How does a small protein hold on to a surface that is oily in some places and charged in others? It has to cover leucines, valines and phenylalanines while leaving the neighbouring polar groups with partners or with water. That is the problem posed by our target, a metal-dependent transcriptional regulator from a Pseudomonadota bacterium, possibly just one domain of it. Every structure and every shift in binding here comes from computation, not from experiment.

The target sequence: MDKNIEEILELLWVFKEHGIPARYDKIVAKSKVDDTSEHLAEMDKKGLVEISGDQMITLTAEGERVGEGIVRRCRLAEWLLSNVLELGKDEWESTACEFEHILSEEVTDSICTFLGHPPACPHGEPIPRGECCKRFSKEVTPLVMNVTEMRPGESGRVVFMSPKNHGRLDKLSSLGLMPGAVVKLHQKQPTFVLIIGETSIAVDHEIAGEIFVKKMECHD

The starting binder, with three helices: QSEREKEFQKLYDEFKKEMKELLRELLDAANKADNDDDDSDEARKEIKKLNKRINKRIKEFMKELRELFGDDDDEVARFFLVVFLFFRNR

Each mutant is built on the best design so far, the incumbent, and compared with it. The residues we change are always the binder's, and the partners they touch are the target's.

## Mutant 1

We begin with Leu23Tyr+Asn89Trp+Arg90Gln. Leu23, in the first helix, rests on the target's Phe99. In the tail, Asn89 grazes Asn83 and Arg90 has no lasting partner.

The combination is predicted to be severely damaging. Tyr23 reaches the target's Leu81, Leu85, Leu87 and Thr95 as well as Phe99, and hydrogen-bonds to Glu91. Trp89 finds a hydrophobic patch around Met161, while Gln90 stays free. But the binder moves, so perhaps these large rings fit only by displacing it.

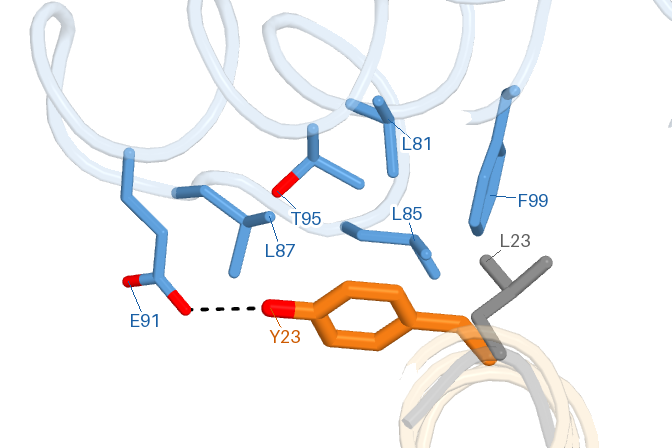
Leu23Tyr among the target's Leu81, Leu85, Leu87, Glu91, Thr95 and Phe99, with the old side chain gray, the new one orange and target residues blue. These views use one predicted model apiece and draw its polar contacts as dashes; the description keeps to bonds found in a majority of the models.

## Mutant 2

Now take Ile54Leu+Glu75Asp+Phe79Gln. Ile54, in the second helix, touches the target's Val107. In the third helix, Glu75 lies against Phe136 and Val140, and Phe79 against Gly116 and Phe160.

These changes are predicted to be tolerated, without gain, so the incumbent stays. Leu54 keeps Val107, Asp75 loses contact, and Gln79 moves to Val159. The original contacts at 75 and 79 seem dispensable.

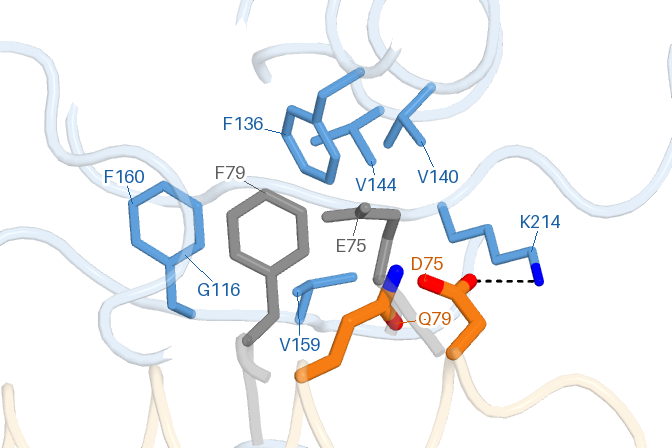
Phe79Gln and Glu75Asp, with target residues including Gly116, Phe136, Val140, Val159 and Phe160.

## Mutant 3

In Asp34Glu+Phe87Met+Arg90His, we alter a salt bridge from Asp34 to the target's Lys3, a contact from Phe87 to Leu169, and the unengaged Arg90.

This is expected neither to help nor to hurt, and we keep the incumbent. Glu34 only brushes Lys3, and Met87 and His90 hold nothing. In this pose, neither the bridge nor the ring appears to contribute much.

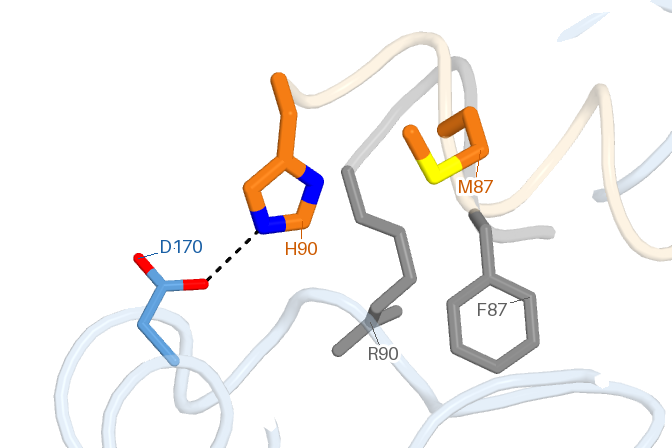
Phe87Met and Arg90His near the target's Asp170, with the old binder laid onto the new pose.

## Mutant 4

Glu75Gly+Arg78Ala+Val82Phe falls entirely in the third helix. Glu75 touches the target's Phe136 and Val140, Arg78 touches Thr113 and Phe114, and Val82 touches Leu115.

The set is predicted to be advantageous, and it becomes the incumbent. Curiously, none of the new residues has a steady partner. Instead the pose changes: the binder's Leu81 and Leu85 settle on the target's Phe160, and Ala77 meets Val159. In this arrangement the binder's Phe87 and Arg90 also engage the target around Asn83. The benefit plausibly comes from reseating the helix, though we cannot credit any one change.

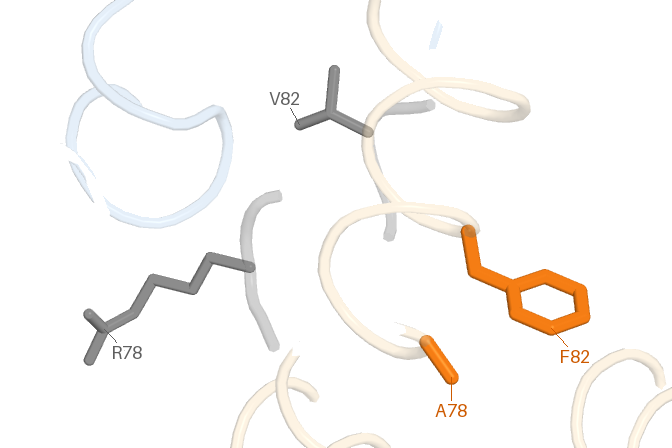
Arg78Ala and Val82Phe, with the old binder laid onto the new pose and no target residue close enough to draw.

## Mutant 5

Next comes Asn55Asp+Asp73Asn+Phe79Glu. Asn55 lies against the target's Glu106 and Val107 and hydrogen-bonds to Ser110. Asp73 forms a salt bridge with Lys214, and Phe79 is now unengaged.

The prediction is that all this is tolerated, leaving the incumbent in place. Asp55 keeps the Ser110 bond despite the like charge of Glu106. Asn73 loses the bridge, and Glu79 meets Thr113 and Phe136. The pose shifts and the binder's leucines leave Phe160, so gains and losses may cancel.

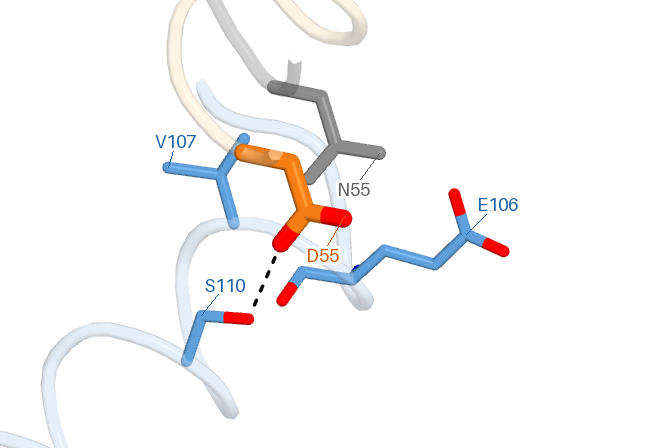
Asn55Asp beside the target's Glu106, Val107 and Ser110.

## Mutant 6

Consider Leu26Phe+Asn55Lys+Phe87Met. Leu26 touches the target's Phe99 and Ile102, and Asn55 bonds to Ser110. Phe87 now sits against Val84 and Phe114, its backbone bonded to Asn83.

We expect this to hurt badly. Phe26 adds Leu103, and Lys55 trades the Ser110 bond for a salt bridge with Glu106, but Met87 makes no stable contact and the binder shifts. Phe87Met was tolerated earlier; it may cost more now that the ring has a different seat, or the other changes may be responsible.

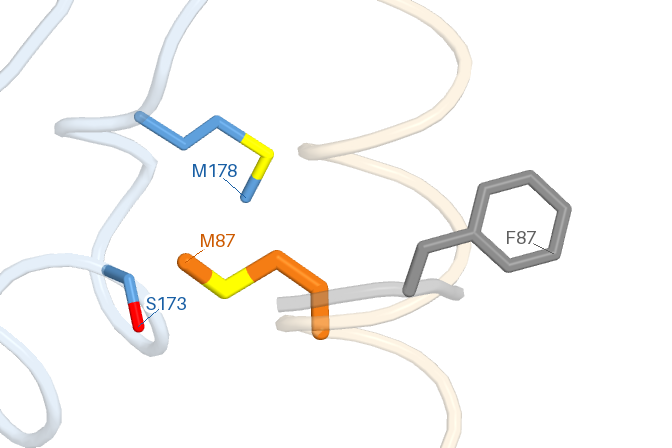
Phe87Met near the target's Ser173 and Met178, with the old binder laid onto the new pose.

## Mutant 7

We turn to Tyr12Ile+Leu27Val+Arg90Lys. Tyr12, in the first helix, leans on the target's Val84 and hydrogen-bonds to its backbone. Leu27 touches Glu98 and Phe99. Arg90 bonds to the backbone of Asn83 and forms a salt bridge with Glu86.

Heavy damage is predicted. Ile12 loses contact, Val27 keeps only Phe99, and Lys90 retains the bridge without the backbone bond. The pose moves too. Each replacement has less reach or fewer bonding groups, which probably loosens several anchors together.

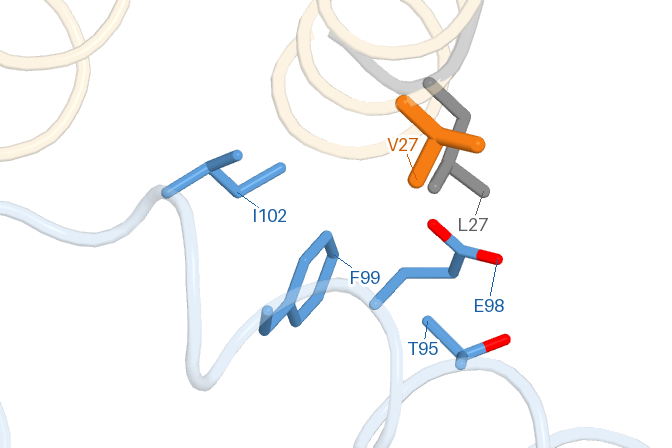
Leu27Val with the target's Thr95, Glu98, Phe99 and Ile102.

## Mutant 8

Here the changes are Asp36Gly+Asn55Asp+Asn89Arg. Asp36 and Asn89 are loop residues without steady partners, and Asn55 touches the target's Glu106 and Val107 while bonding to Ser110.

This trio is expected to help, and we carry it forward as the incumbent. Gly36 and Arg89 remain unengaged, and Asp55 keeps the Ser110 bond, still beside Glu106. Elsewhere, Tyr12 gains the target's Glu86 and Asp34 loses its bridge to Lys3. The contacts do not really explain the gain, and Asn55Asp brought none in its earlier company.

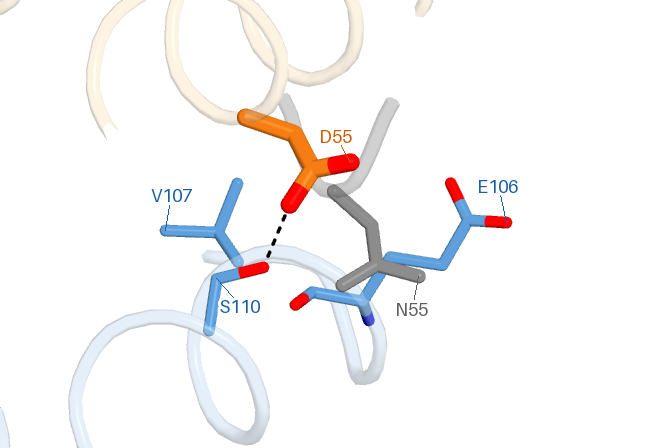
Asn55Asp with the target's Glu106, Val107 and Ser110.

## Mutant 9

What about Tyr12Phe+Leu81Ala+Leu85Asp? Tyr12 bonds to the target's Val84 backbone and touches Glu86. The binder's Leu81 and Leu85 both cover Phe160 and Phe212, on the target's strands.

The mutant is predicted to be damaging. Phe12 still touches Val84 but has no hydroxyl to bond with. Ala81 reaches only Arg157, and Asp85 nothing. A methyl group and a carboxylate are likely poor covers for two aromatic rings.

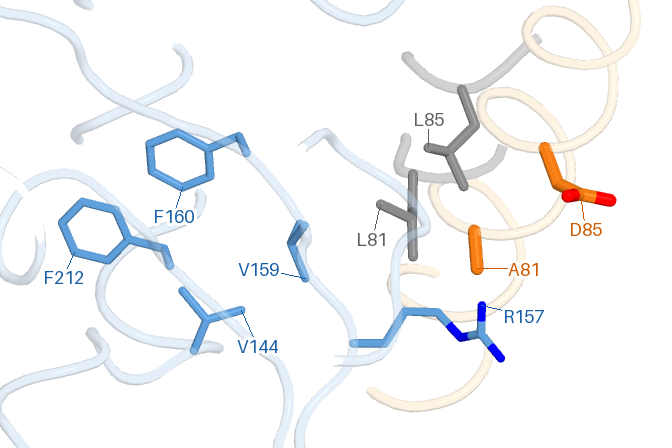
Leu81Ala and Leu85Asp facing the target's Val144, Arg157, Val159, Phe160 and Phe212.

## Mutant 10

Now we try Asn51Met+Asp55Tyr+Ala78Leu. Asn51, in the second helix, hydrogen-bonds to the target's Ile102 backbone and to both backbone and side chain of Ser104. Asp55 bonds to Ser110, and Ala78 skims Val159 and Phe160.

Predicted binding is hurt considerably. Met51 touches Leu103 and Val107, and Tyr55 touches Glu106 and Ser110, but the hydrogen bonds at both positions vanish. Leu78 finds no partner, and the binder shifts. This polar stretch seems to need bonding partners more than bulk.

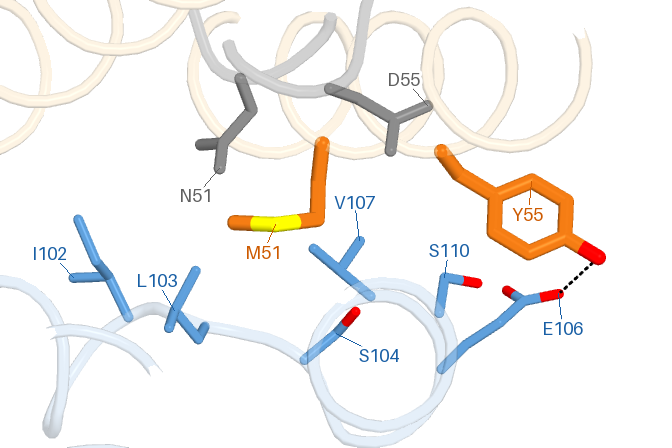
Asn51Met and Asp55Tyr along the target's Ile102, Leu103, Ser104, Glu106, Val107 and Ser110.

## Mutant 11

With Gln1Leu+Leu23Phe+Leu81Met, we replace Gln1, which bonds to the target's Met161 backbone, Leu23, which rests on Phe99, and the binder's Leu81, which covers Phe160 and Phe212.

Together they are expected to hurt. Leu1 loses contact, and Phe23 adds the target's Leu80, Leu81 and Leu85. Met81 moves to Met178 and Pro179, while the binder's Leu85 also leaves Phe160. Uncovering that ring may outweigh what Phe23 adds.

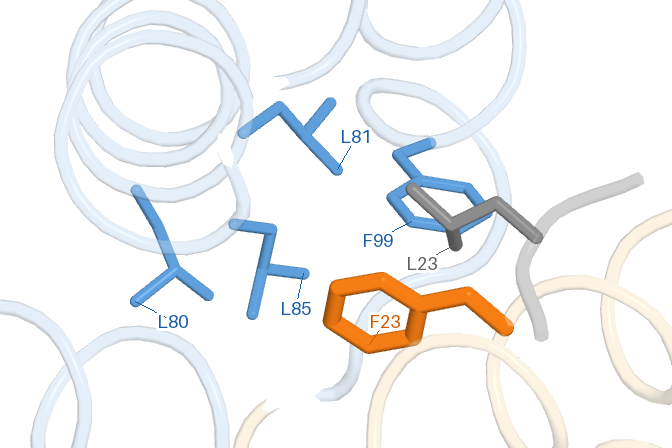
Leu23Phe among the target's Leu80, Leu81, Leu85 and Phe99.

## Mutant 12

Ala30Leu+Ala77Ile+Arg90Asn enlarges two alanines and shortens an arginine. Ala30 touches the target's Ile102, Ala77 just reaches Val159, and Arg90 holds Asn83 and Glu86.

The result is predicted to be strongly damaging. Leu30 adds Glu98, and Ile77 meets Val144, Val159 and Lys214, but Asn90 merely brushes Asn83. Losing the arginine's bonds could explain it, as could crowding where the alanines were.

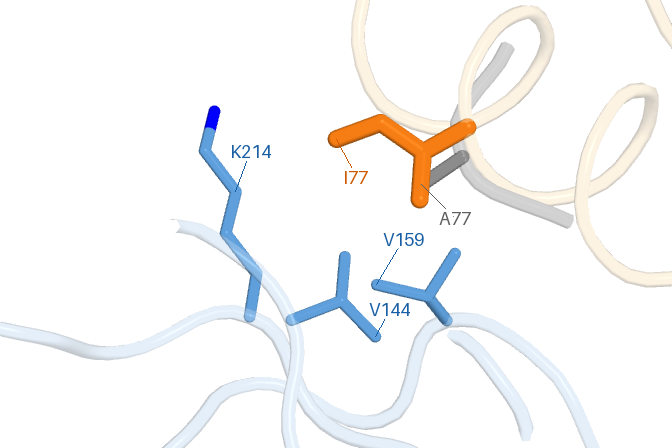
Ala77Ile against the target's Val144, Val159 and Lys214.

## Mutant 13

Take Lys20Leu+Asp34Asn+Arg90Gln. Lys20 lies across the target's Leu85 and Leu87, Asp34 is only loosely near Lys3, and Arg90 has its bonds to Asn83 and Glu86.

This is expected to hurt. Leu20 keeps only Leu85, Asn34 stays marginal, and Gln90 lets go altogether. Suspicion again falls on the missing arginine, though it never changes alone.

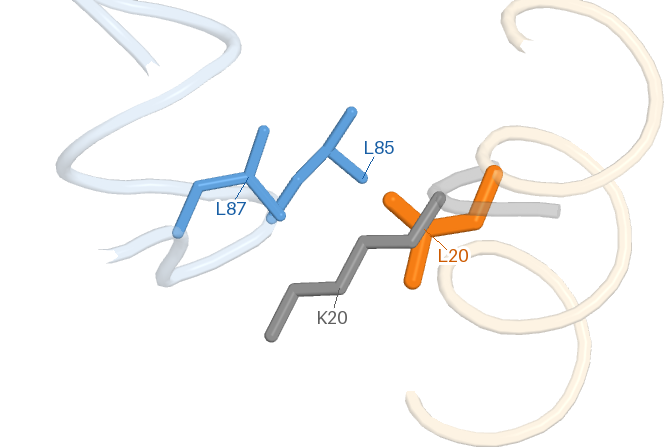
Lys20Leu beside the target's Leu85 and Leu87.

## Mutant 14

We move to Met19Lys+Ile54Leu+Leu85Ala. Met19 touches the target's Leu85, Ile54 touches Val107, and the binder's own Leu85 covers Phe160 and Phe212.

The predicted damage is large. Lys19 brings a charge to the target's Leu80 and Val84, Leu54 keeps Val107, and Ala85 hardly reaches Phe160. Tyr12 also loses its grip on Val84. Since Ile54Leu was tolerated before, the likelier causes are charge against an oily surface and lost aromatic cover.

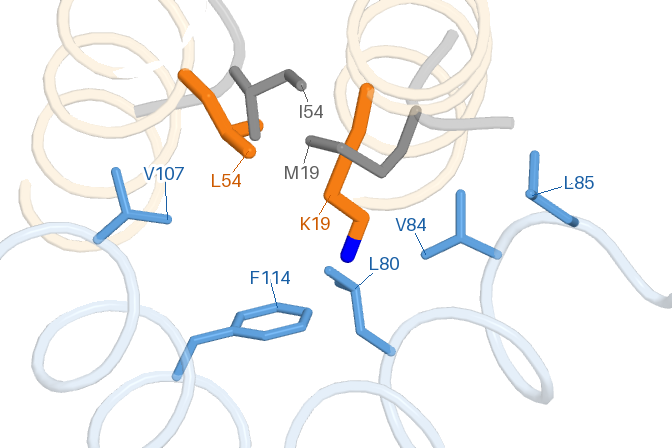
Met19Lys and Ile54Leu with the target's Leu80, Val84, Leu85, Val107 and Phe114.

## Mutant 15

In Lys20Val+Leu23Phe+Asp74Glu, the outgoing Lys20 spans the target's Leu85 and Leu87, Leu23 rests on Phe99, and Asp74 touches Val159 and forms a salt bridge with Arg157.

These changes are predicted to be damaging. Val20 keeps both leucines, and Glu74 keeps the bridge but not Val159. Phe23 touches the target's Leu80, Leu81, Phe99 and Leu103. The contacts alone give no clear cause, but every mutant with a ring at 23 has fared worse, suggesting limited room.

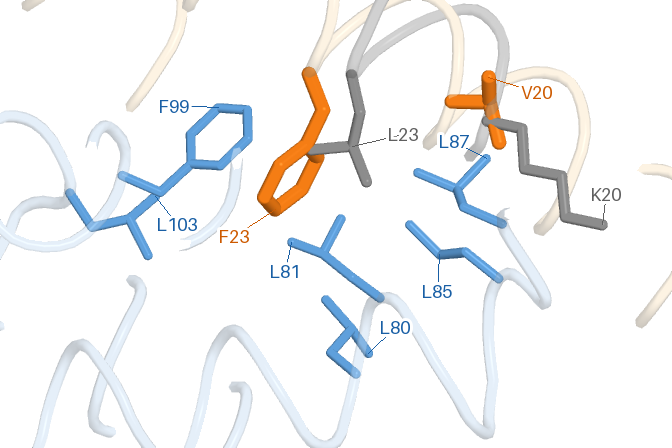
Leu23Phe and Lys20Val with the target's Leu80, Leu81, Leu85, Leu87, Phe99 and Leu103.

## Mutant 16

Now consider Asn51Val+Phe61Trp+Asp73Lys. Asn51 bonds to the target's Ile102 and Ser104, Phe61 lies against Phe114, and Asp73 only skirts Lys214.

We expect this to hurt a great deal. Val51 retains just Val107, Trp61 stays on Phe114, and Lys73 has no partner. The pose shifts, pulling Tyr12 off the target's Val84. Like methionine, valine cannot supply asparagine's side-chain hydrogen bonds, a plausible shared cause.

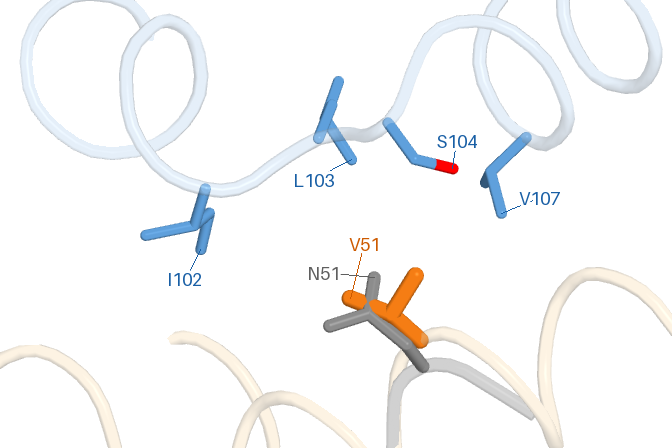
Asn51Val beside the target's Ile102, Leu103, Ser104 and Val107.

## What this target wants

The best design is mutant 8, which carries Glu75Gly+Arg78Ala+Val82Phe and Asp36Gly+Asn55Asp+Asn89Arg. It is predicted to bind better than the start, with a confidently modelled interface.

Its sequence: QSEREKEFQKLYDEFKKEMKELLRELLDAANKADNGDDDSDEARKEIKKLNKRIDKRIKEFMKELRELFGDDDDGVAAFFLFVFLFFRRR

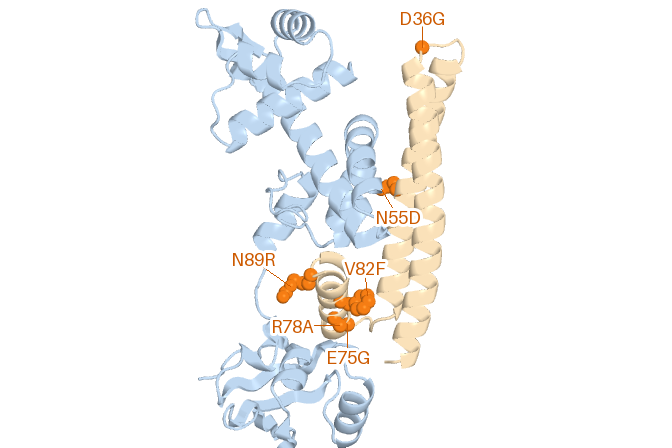
The final complex, with the target pale blue, the binder pale orange and the side chains that differ from the start as orange spheres.

Because the changes come in groups, advice on any single position is an inference. The predictions favor moderate, nonpolar side chains along the binder's first helix: Met19 on the target's Leu85, and Leu23, Leu26, Leu27 and Ala30 over Phe99 and Ile102. They favor the binder's Phe61, Met62 and Phe87 around the target's Phe114, and leucines at binder positions 81 and 85 over Phe160 and Phe212, with Phe82 also reaching Phe160 in the final model.

Around those patches, they favor specific polar anchors: Tyr12 to the target's Val84 backbone, Asn51 to Ile102 and Ser104, aspartate or asparagine at 55 to Ser110, and Arg90 to Asn83 and Glu86.

They disfavor rings at binder position 23, charge at 19 or 85, shrinking the third helix's leucines, and trading hydrogen bonds for hydrophobic bulk. On this surface, a side chain that touches more of the target often belongs to a design predicted to bind less well.